Q: The target is the dihydrolipoamide acetyltransferase component of the pyruvate dehydrogenase complex from Nostocales, possibly just one domain of it.

Target sequence: MSRPFKIEIAESEEELKKRLQTANLGNQKEKLIMLWWIKSGQVKEQQEIGKRLAKDTSTVTRWLQKYRTGGLHELLEMKKALLCKTQNS

Starting antibody Fv, with heavy (H:) and light (L:) chains each numbered sequentially: VH: QVQLVQSGAEVKKPGASVKVSCKASGFDPLALEDHWVRQAPGQRLEWMGWILLLNGNTIYDAKFQGRVTITRDTSASTAYMELSSLRSEDTAVYYCARESLDTSSMDVWGQGTLVTVSS VL: DIVMTQSPDSLAVSLGERATINCKSSQSFSRRINGRNLFAWYQQKPGQPPKLLIYWASTRASGVPDRFSGSGSGTDFTLTISSLQAEDVAVYYCKQQVGGVTFGGGTKVEIK

Predicted structure:
């Protein structure tokens, strides 16, 4: 008995496409593709995402938890750009 | 614009294997998956499986699990589908088809490869 | 496993008349978690590969004439050709790809 998803993808399809076109890191692309499959309705459960990406279901669960709590920033592990010079504060 | 060009027709005996190639020309950063679909004479389209272009992982339909192998050579922009332990009912036209994010559907198809299995 | 049932198996329509093709899925696509009907129609002429006609249930693919329209939700989907032309003689297949990929059995459209 599979469990349906209870997650809303906040980003538009256009935003996800743009990010997929510009993502340079393979694991960021995997996470974006996961969100795309959920947004487009292609997948019904986390186990299916794991099969498609060759990832353990626990990994997918952890990714979805990060997304739920911190959005794309947390999921993609984005970091602020390093400033070229020190801020005076 | 992407085009898919497949290898030529093949005639095989029962019990043999066949390997069909599908070469992509052009580049599409929104291309996501390559699918393989077959069609026996006068029959419906039958999905066999796909390969994820990002990492090469494959998913096969249960009907073909254990007999089909989809691979790729990224340096040659070519995917391959190999079907083993051929039977007469495997006689079909085999298609590769590419899915993109723009349509979430198979919007580019190869020309098809006829595989005939006869004793 | 999802089963896609097309009706009719074949359809003869006079030039300029409406052709209607139905496709019924064994499972509903009406869940609104993501709000998208991932359902497509393909046209296949003899000796040619299938050609994408409609995606997301109702969006026409590039270059497809506006006489083709798709509709439906849940389990019931319809392809309509509002004014049949000679070049529309083909076999039409529905397809879904939730969980996996499944094609319908096809509907042959002919000129009466």
């Amino acid at each position: 008995m599979s469990r349906p998803f209870k997650i809303e993808i906040a980003e538009s399809e256009e935003e996800l496409k743009k990010r997929l076109q510009t993502a340079n890191l393979g694991n960021q692309k995997e996470k974006l593709i996961m969100l795309w499959w959920i947004k487009s309705g292609q997948v019904k459960e986390q186990q299916e995402i794991g099969k498609r990406l060759a990832k353990d279901t626990s990994t997918v669960t952890r990714w979805l938890q990060k997304y739920r709590t911190g959005g794309l920033h947390e999921l993609l592990e984005m970091k602020k750009a390093l400033l070229c010079k020190t801020q005076n504060s | 614009q992407v085009q898919l060009v497949q290898s030529g027709a093949e005639v095989k005996k029962p019990g043999a294997s066949v390997k069909v190639s599908c070469k992509a020309s052009g580049f599409d950063p929104l291309a996501l998956e390559d699918h393989w679909v077959r069609q026996a004479p006068g029959q419906r389209l039958e999905w066999m499986g796909w390969i994820l272009l990002l990492n090469g992982n494959t998913i096969y339909d249960a009907k073909f699990q254990g007999r089909v192998t989809i691979t790729r050579d990224t340096s040659a922009s070519t995917a391959y589908m190999e079907l083993s332990s051929l039977r007469s009912e495997d006689t079909a036209v085999y298609y590769c088809a590419r899915e993109s994010l723009d349509t979430s559907s198979m919007d580019v198809w190869g020309q098809g490869t006829l595989v005939t299995v006869s004793s | 496993d999802i089963v896609m049932t097309q009706s009719p198996d074949s359809l003869a329509v006079s030039l300029g008349e409406r052709a209607t093709i139905n496709c019924k899925s064994s499972q509903s696509f009406s869940r609104r978690i993501n709000g998208r009907n991932l359902f497509a129609w393909y046209q296949q002429k003899p000796g040619q590969p299938p050609k994408l006609l409609i995606y997301w249930a109702s969006t026409r693919a590039s270059g497809v004439p506006d006489r083709f329209s798709g509709s439906g939700s849940g389990t019931d989907f319809t392809l309509t050709i509002s004014s049949l032309q000679a070049e529309d003689v083909a076999v039409y297949y529905c397809k879904q790809q939730v969980g996996g990929v499944t094609f319908g059995g096809g509907t042959k459209v002919e000129i009466k």

A: Every structure and every change in binding here is a prediction, not a measurement.

Q: H:Leu52, in CDR-H2, rests against target Trp37. Suppose tryptophan takes its place. Would the antibody become a poorer binder?

A: Yes, a much poorer one is predicted, so the starting design remains the current lead. No reliable pose emerges, perhaps because the bulky indole cannot fit where leucine does.

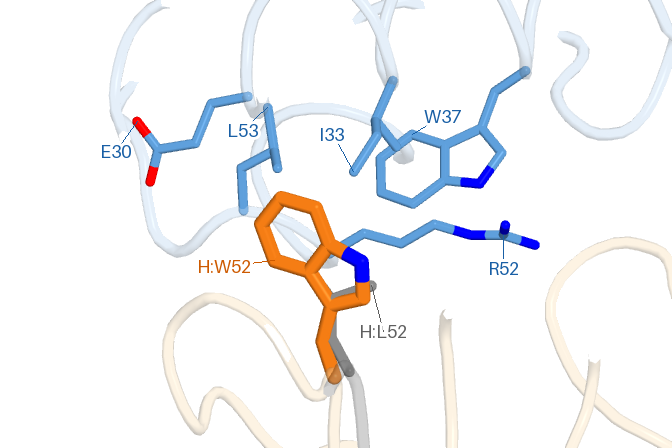
Tryptophan (orange) in place of H:Leu52 (gray), with target residues including Ile33, Trp37 and Leu53 in blue. The close-ups each come from a single predicted structure, whose polar contacts are dashed; the discussion ignores those that don't recur across predictions.

Q: With tyrosine in place of that same H:Leu52, does the design retain, exceed or fall short of the current lead's binding?

A: It is predicted to fall far short, again without a dependable pose. Both aromatic failures suggest limited room beside target Trp37.

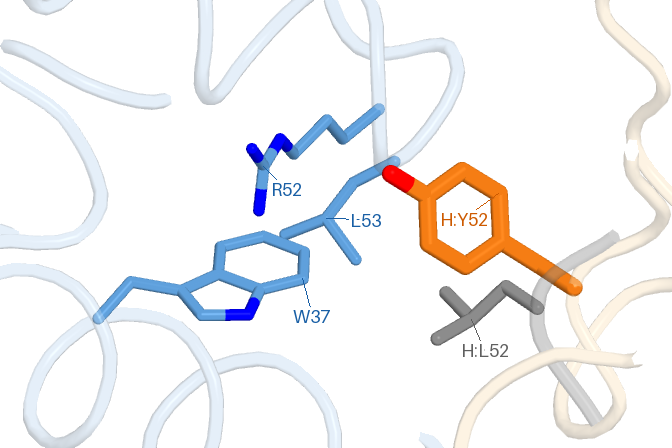
Tyrosine in place of H:Leu52, with target Trp37, Arg52 and Leu53.

Q: H:Asn55 grazes target Glu30 and Leu53, while H:Asp102 forms a salt bridge with target Lys17. What is the impact of serine in place of H:Asn55 with alanine in place of H:Asp102?

A: Predicted binding strength decreases, and the pose is uncertain. Alanine cannot form the salt bridge, a plausible cost, but the serine may share the blame.

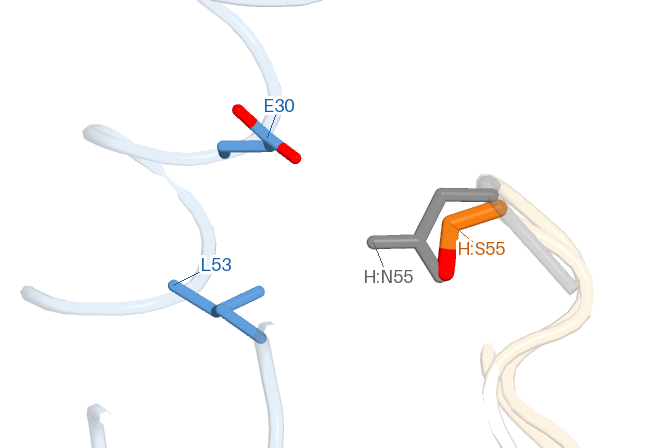
Serine in place of H:Asn55, with target Glu30 and Leu53.

Q: H:Thr103, in CDR-H3, has no lasting contact with the target. Does leucine in its place improve or worsen binding?

A: Neither; it looks neutral in the prediction and is not kept. Leucine also finds no steady partner, so its extra nonpolar surface probably goes unused.

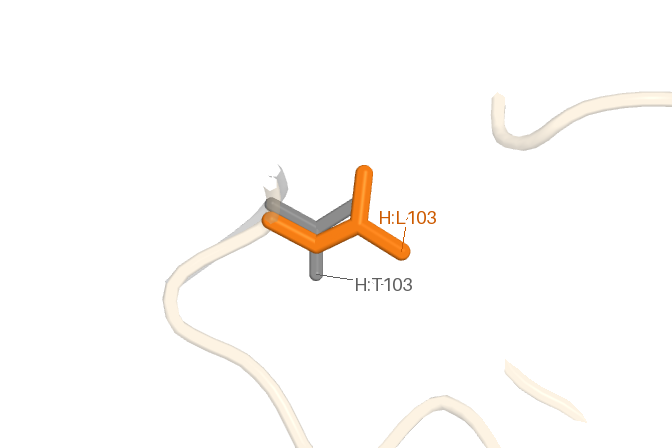
Leucine in place of H:Thr103, with no target residue near enough to draw.

Q: H:Asn57, in CDR-H2, hydrogen-bonds to the backbone of target Lys51 and Arg52 and lies against Ala54. Would glutamine in its place make a poorer binder?

A: Yes, far poorer by prediction, with no trustworthy pose. Glutamine keeps the amide but adds a carbon, which may carry it past those backbone partners.

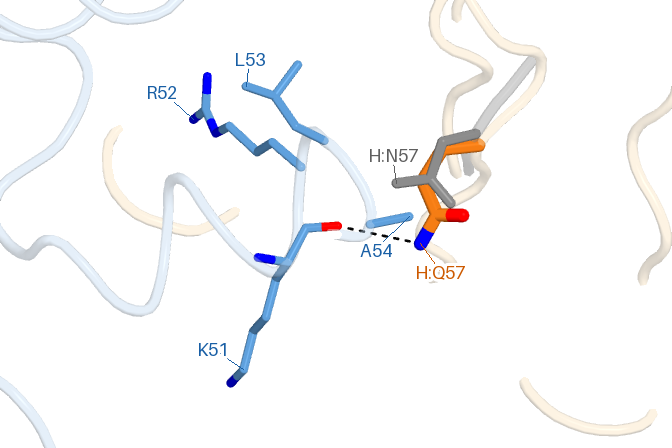
Glutamine in place of H:Asn57, with target Lys51, Arg52, Leu53 and Ala54.

Q: H:Leu101, in CDR-H3, contacts target Leu20 and Trp36; L:Ile33, in CDR-L1, brushes target Ile7. How does phenylalanine in place of H:Leu101, with valine in place of L:Ile33, compare with the current lead?

A: It exceeds it in predicted binding and becomes the current lead, carrying both substitutions forward. H:Phe101 keeps the leucine's partners and adds target Glu13, Leu16 and Lys17, while L:Val33 meets target Glu8. The ring plausibly covers more of this helical surface, though neither substitution is tested alone.

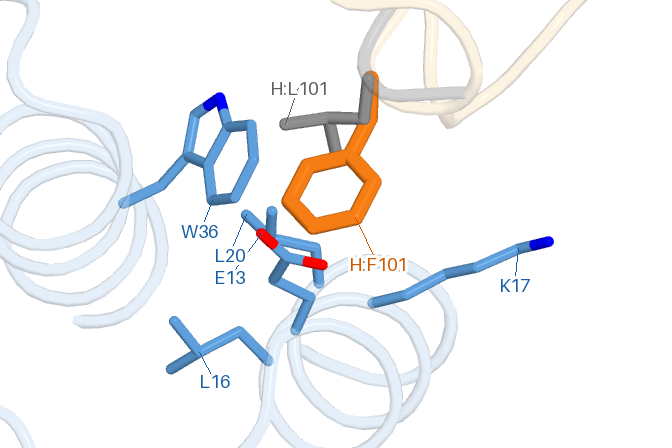
Phenylalanine in place of H:Leu101, with target Glu13, Leu16, Lys17, Leu20 and Trp36.

Q: H:Leu52 still sits on target Trp37, and L:Asn34 touches target Lys39. How do serine in place of H:Leu52 and glutamine in place of L:Asn34 affect binding strength?

A: It drops sharply in the prediction. H:Ser52 holds no steady contact, L:Gln34 only skims target Glu8, and L:Gly99 loses its hydrogen bonds to target Gln42 and Arg52, although H:Asn55 gains one to target Glu30. Serine may be too small and polar to cover Trp37, but the glutamine could contribute too.

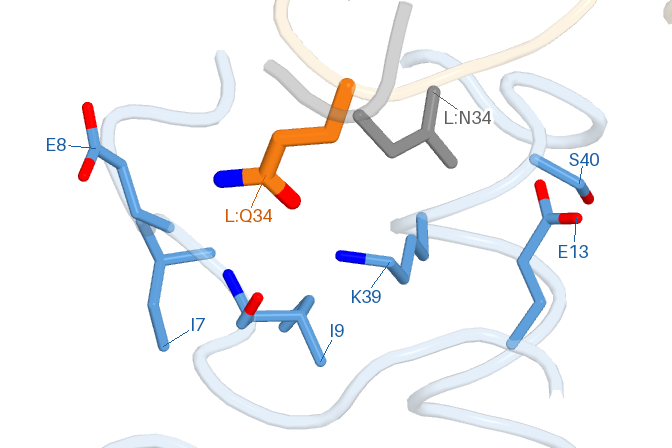
Glutamine in place of L:Asn34, with target residues including Glu8, Lys39 and Ser40.

Q: Does aspartate in place of H:Asn57, the residue bonded to the backbone of target Lys51 and Arg52, help or hurt?

A: It is predicted to hurt greatly, leaving the pose unresolved. Aspartate matches asparagine's size but cannot donate a hydrogen bond from its side chain, which backbone carbonyls would need. Length and donor ability both seem to matter.

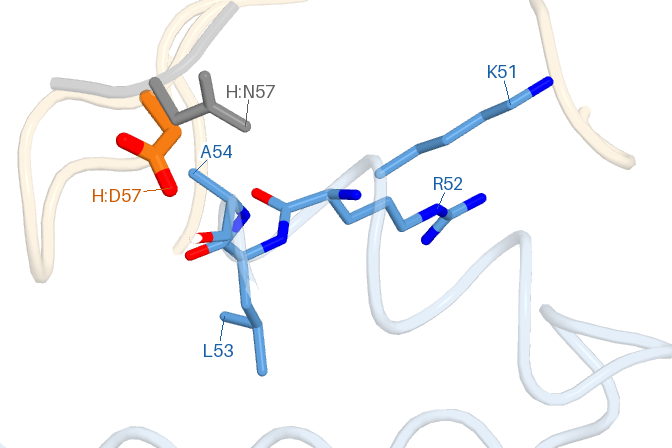
Aspartate in place of H:Asn57, with target Lys51, Arg52, Leu53 and Ala54.

Q: H:Leu32, in CDR-H1, lies against target Ile33, and H:Trp50 against target Arg52. Suppose phenylalanine is in place of H:Leu32 and lysine in place of H:Trp50. Is binding poorer?

A: Yes, far poorer in the model, and the pose shifts. H:Phe32 reaches target Ile33, Trp37 and Leu53, but H:Lys50 has no stable partner. Despite some new contacts elsewhere, H:Leu52 leaves target Trp37 and H:Asn57 loses its bond to target Lys51. Phenylalanine may crowd its neighbors, or lysine may poorly replace a flat ring beside a positive arginine.

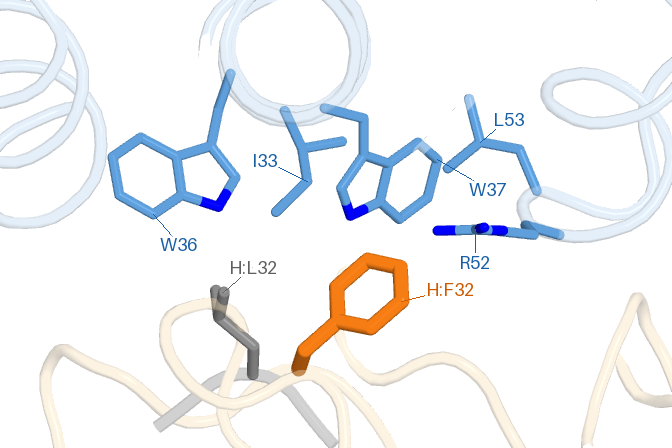
Phenylalanine in place of H:Leu32, with target residues including Ile33, Trp37 and Leu53.

Q: H:Leu30 touches target Lys17 and Gln21; H:Leu54 touches target Lys29, Glu30 and Ile33. With aspartate in place of H:Leu30 and valine in place of H:Leu54, how does the design stand against the current lead?

A: It roughly retains the predicted binding, so the lead is unchanged. H:Asp30 makes a salt bridge with target Lys17 and a hydrogen bond to Gln21, and H:Val54 keeps the leucine's partners. H:Asn55 bonds to target Glu30, while several light-chain contacts disappear. The substitutions could each be neutral, or could offset one another.

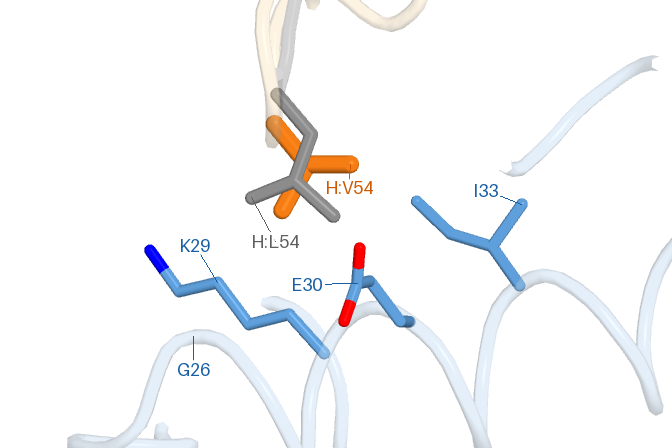
Valine in place of H:Leu54, with target Gly26, Lys29, Glu30 and Ile33.

Q: H:Asn57 holds the target backbone at Lys51 and Arg52, and L:Arg32 leans on target Gly41. What is the impact of arginine in place of H:Asn57 with asparagine in place of L:Arg32?

A: Computed binding strength decreases greatly, and the antibody shifts position. H:Arg57 touches target Ala54 but lacks the backbone bonds and approaches the positive target Lys55; L:Asn32 scarcely reaches target Gly41. Lost bonds and repulsion would fit the other results at H:Asn57, though this pair does not isolate them.

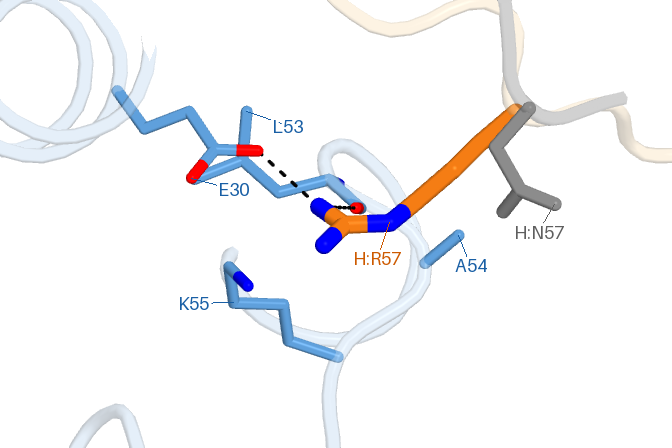
Arginine in place of H:Asn57, with the old binder laid onto the new pose near target Ala54 and Lys55.

Q: In the current lead, H:Asn55 hydrogen-bonds to the backbone of target Leu53. Does glutamine in its place improve or worsen binding?

A: It worsens predicted binding severely, and no convincing pose is found. This stretch of CDR-H2 may need an amide at just asparagine's reach, which would also fit the earlier design containing serine here.

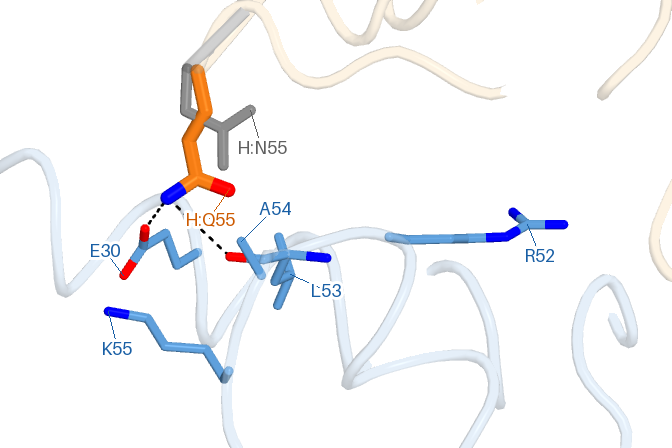
Glutamine in place of H:Asn55, with target residues including Glu30, Leu53 and Ala54.

Q: H:Glu33, in CDR-H1, makes only glancing contact with target Trp37. Would aspartate in its place give a poorer binder?

A: Yes, much poorer according to the prediction, with no settled pose. So faint a contact does not explain a loss this large.

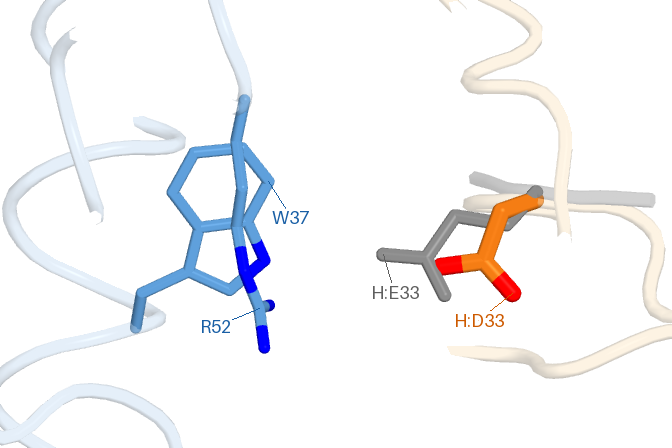
Aspartate in place of H:Glu33, with target Trp37 and Arg52.

Q: L:Leu38, in CDR-L1, rests on target Ser40 and Gln42. Does a design with lysine in its place match, exceed or fall short of the current lead?

A: It falls short in predicted binding. L:Lys38 touches and hydrogen-bonds to target Gln42 but leaves Ser40, and L:Asn34 loses target Lys39. The new bond and some added packing elsewhere may not repay the cost of partly burying a charge.

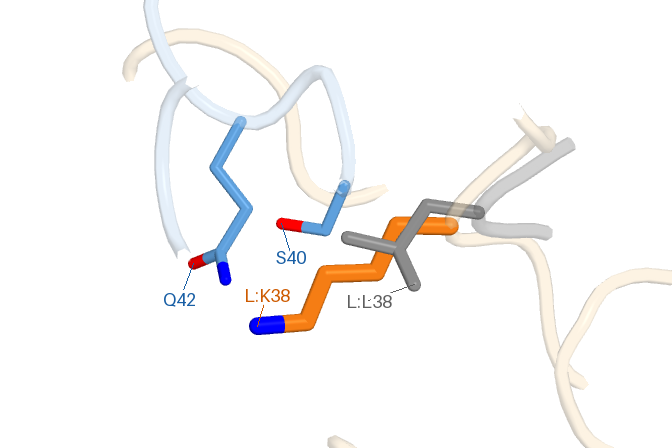
Lysine in place of L:Leu38, with target Ser40 and Gln42.

Q: What is the impact of valine in place of H:Leu54 on its own, at the position facing target Lys29, Glu30 and Ile33?

A: Predicted binding strength increases greatly, and this design becomes the current lead. Valine keeps the same partners, while H:Pro29 gains target Gln21, H:Leu52 gains target Leu53, and H:Asn55 bonds to target Glu30. L:Gly99 loses its hydrogen bonds. The shorter side chain may let the heavy chain seat more closely.

Since the earlier pair was neutral, aspartate in place of H:Leu30 apparently cancels this gain, despite its salt bridge.

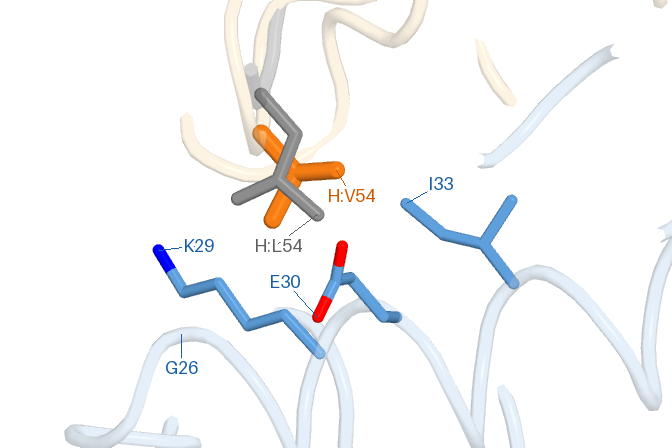
Valine in place of H:Leu54 alone, with target Gly26, Lys29, Glu30 and Ile33.

Q: H:Pro29 now touches target Gln21, and H:Leu32 touches target Ile33. Do phenylalanine in place of H:Pro29 and valine in place of H:Leu32 improve or worsen binding?

A: They are predicted to worsen it greatly. Neither new residue keeps a steady contact, the pose moves, and H:Leu30 and H:Val54 lose packing. Proline may shape CDR-H1, and valine may be too short to reach target Ile33; their effects cannot be separated.

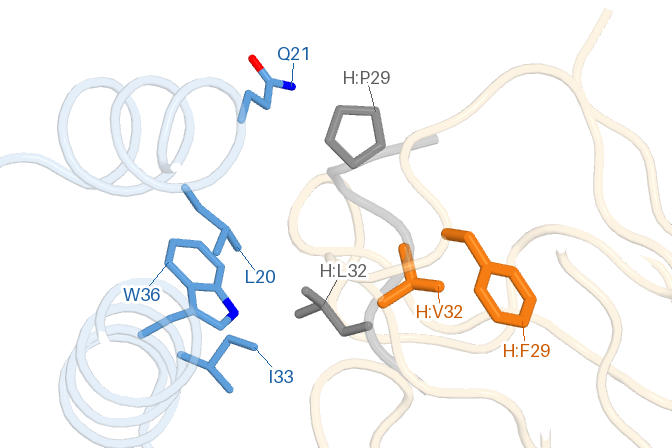
Phenylalanine in place of H:Pro29 and valine in place of H:Leu32, with target Leu20, Gln21, Ile33 and Trp36.

Q: In CDR-H3, H:Glu99 just brushes target Gln42, and H:Ser104 hydrogen-bonds to it. Suppose leucine is in place of H:Glu99 and valine in place of H:Ser104. Is this a poorer binder?

A: No, a better one is predicted, and both substitutions join the current lead. H:Leu99 settles against target Trp36, and H:Val104 against target Gln42. H:Leu32 also gains target Trp36 and H:Glu33 bonds to target Trp37, though H:Ile59 loses target Lys51 and L:Trp56 loses target Trp36. Nonpolar cover around that tryptophan plausibly outweighs the lost hydrogen bond, but the credit belongs to the pair.

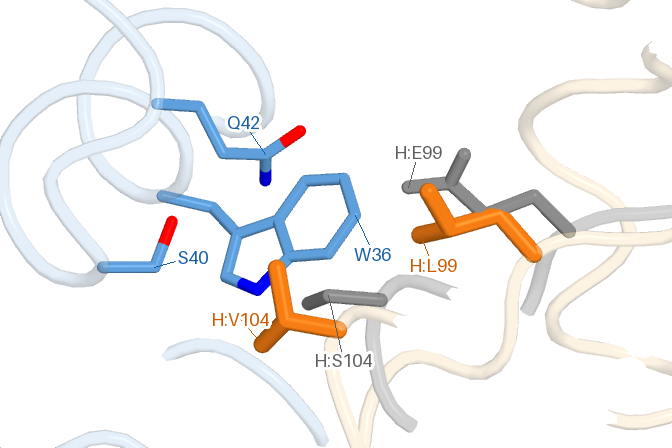
Leucine in place of H:Glu99 and valine in place of H:Ser104, with target Trp36, Ser40 and Gln42.

Q: Which design is best overall?

A: That last one, which carries H:Val54, H:Leu99, H:Phe101, H:Val104 and L:Val33. Its modelled interface is confident, and it is predicted to bind far better than the start.

Final sequence: VH: QVQLVQSGAEVKKPGASVKVSCKASGFDPLALEDHWVRQAPGQRLEWMGWILLVNGNTIYDAKFQGRVTITRDTSASTAYMELSSLRSEDTAVYYCARLSFDTVSMDVWGQGTLVTVSS VL: DIVMTQSPDSLAVSLGERATINCKSSQSFSRRVNGRNLFAWYQQKPGQPPKLLIYWASTRASGVPDRFSGSGSGTDFTLTISSLQAEDVAVYYCKQQVGGVTFGGGTKVEIK

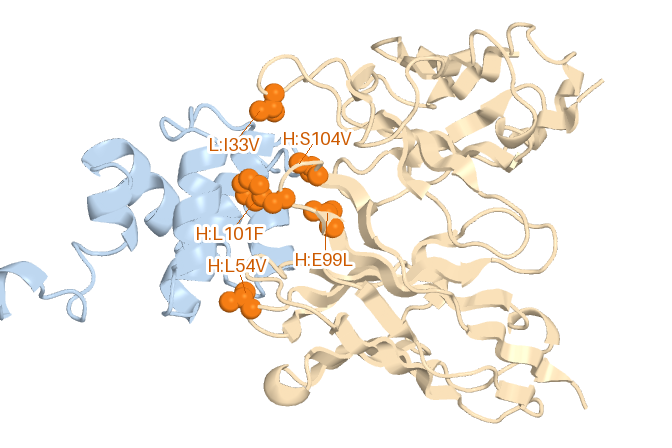
The whole final complex, with the target pale blue, the binder pale orange and side chains that differ from the start as orange spheres.

Q: What does this target want from a binder?

A: The predictions favor well-fitted nonpolar side chains over target Leu20, Ile33, Trp36 and Trp37. That means H:Leu30, H:Leu32 and H:Leu52, with the smaller H:Val54 giving the clearest single gain. H:Phe101 and the pair H:Leu99 and H:Val104 extend this cover, though each arrives with another substitution.

They also favor short amides at H:Asn55 and H:Asn57 to bond with the target backbone from Lys51 to Leu53, along with H:Glu33 beside target Trp37 and L:Leu38 on target Gln42. The best design retains H:Trp50 against target Arg52, and salt bridges from H:Asp102 to target Lys17 and from L:Arg36 to target Glu13.

They disfavor aromatics in place of H:Leu52, longer or charged replacements for H:Asn57, lengthening H:Asn55 and shortening H:Glu33. Charges in place of H:Leu30 or L:Leu38 also appear costly, even when they form new polar contacts.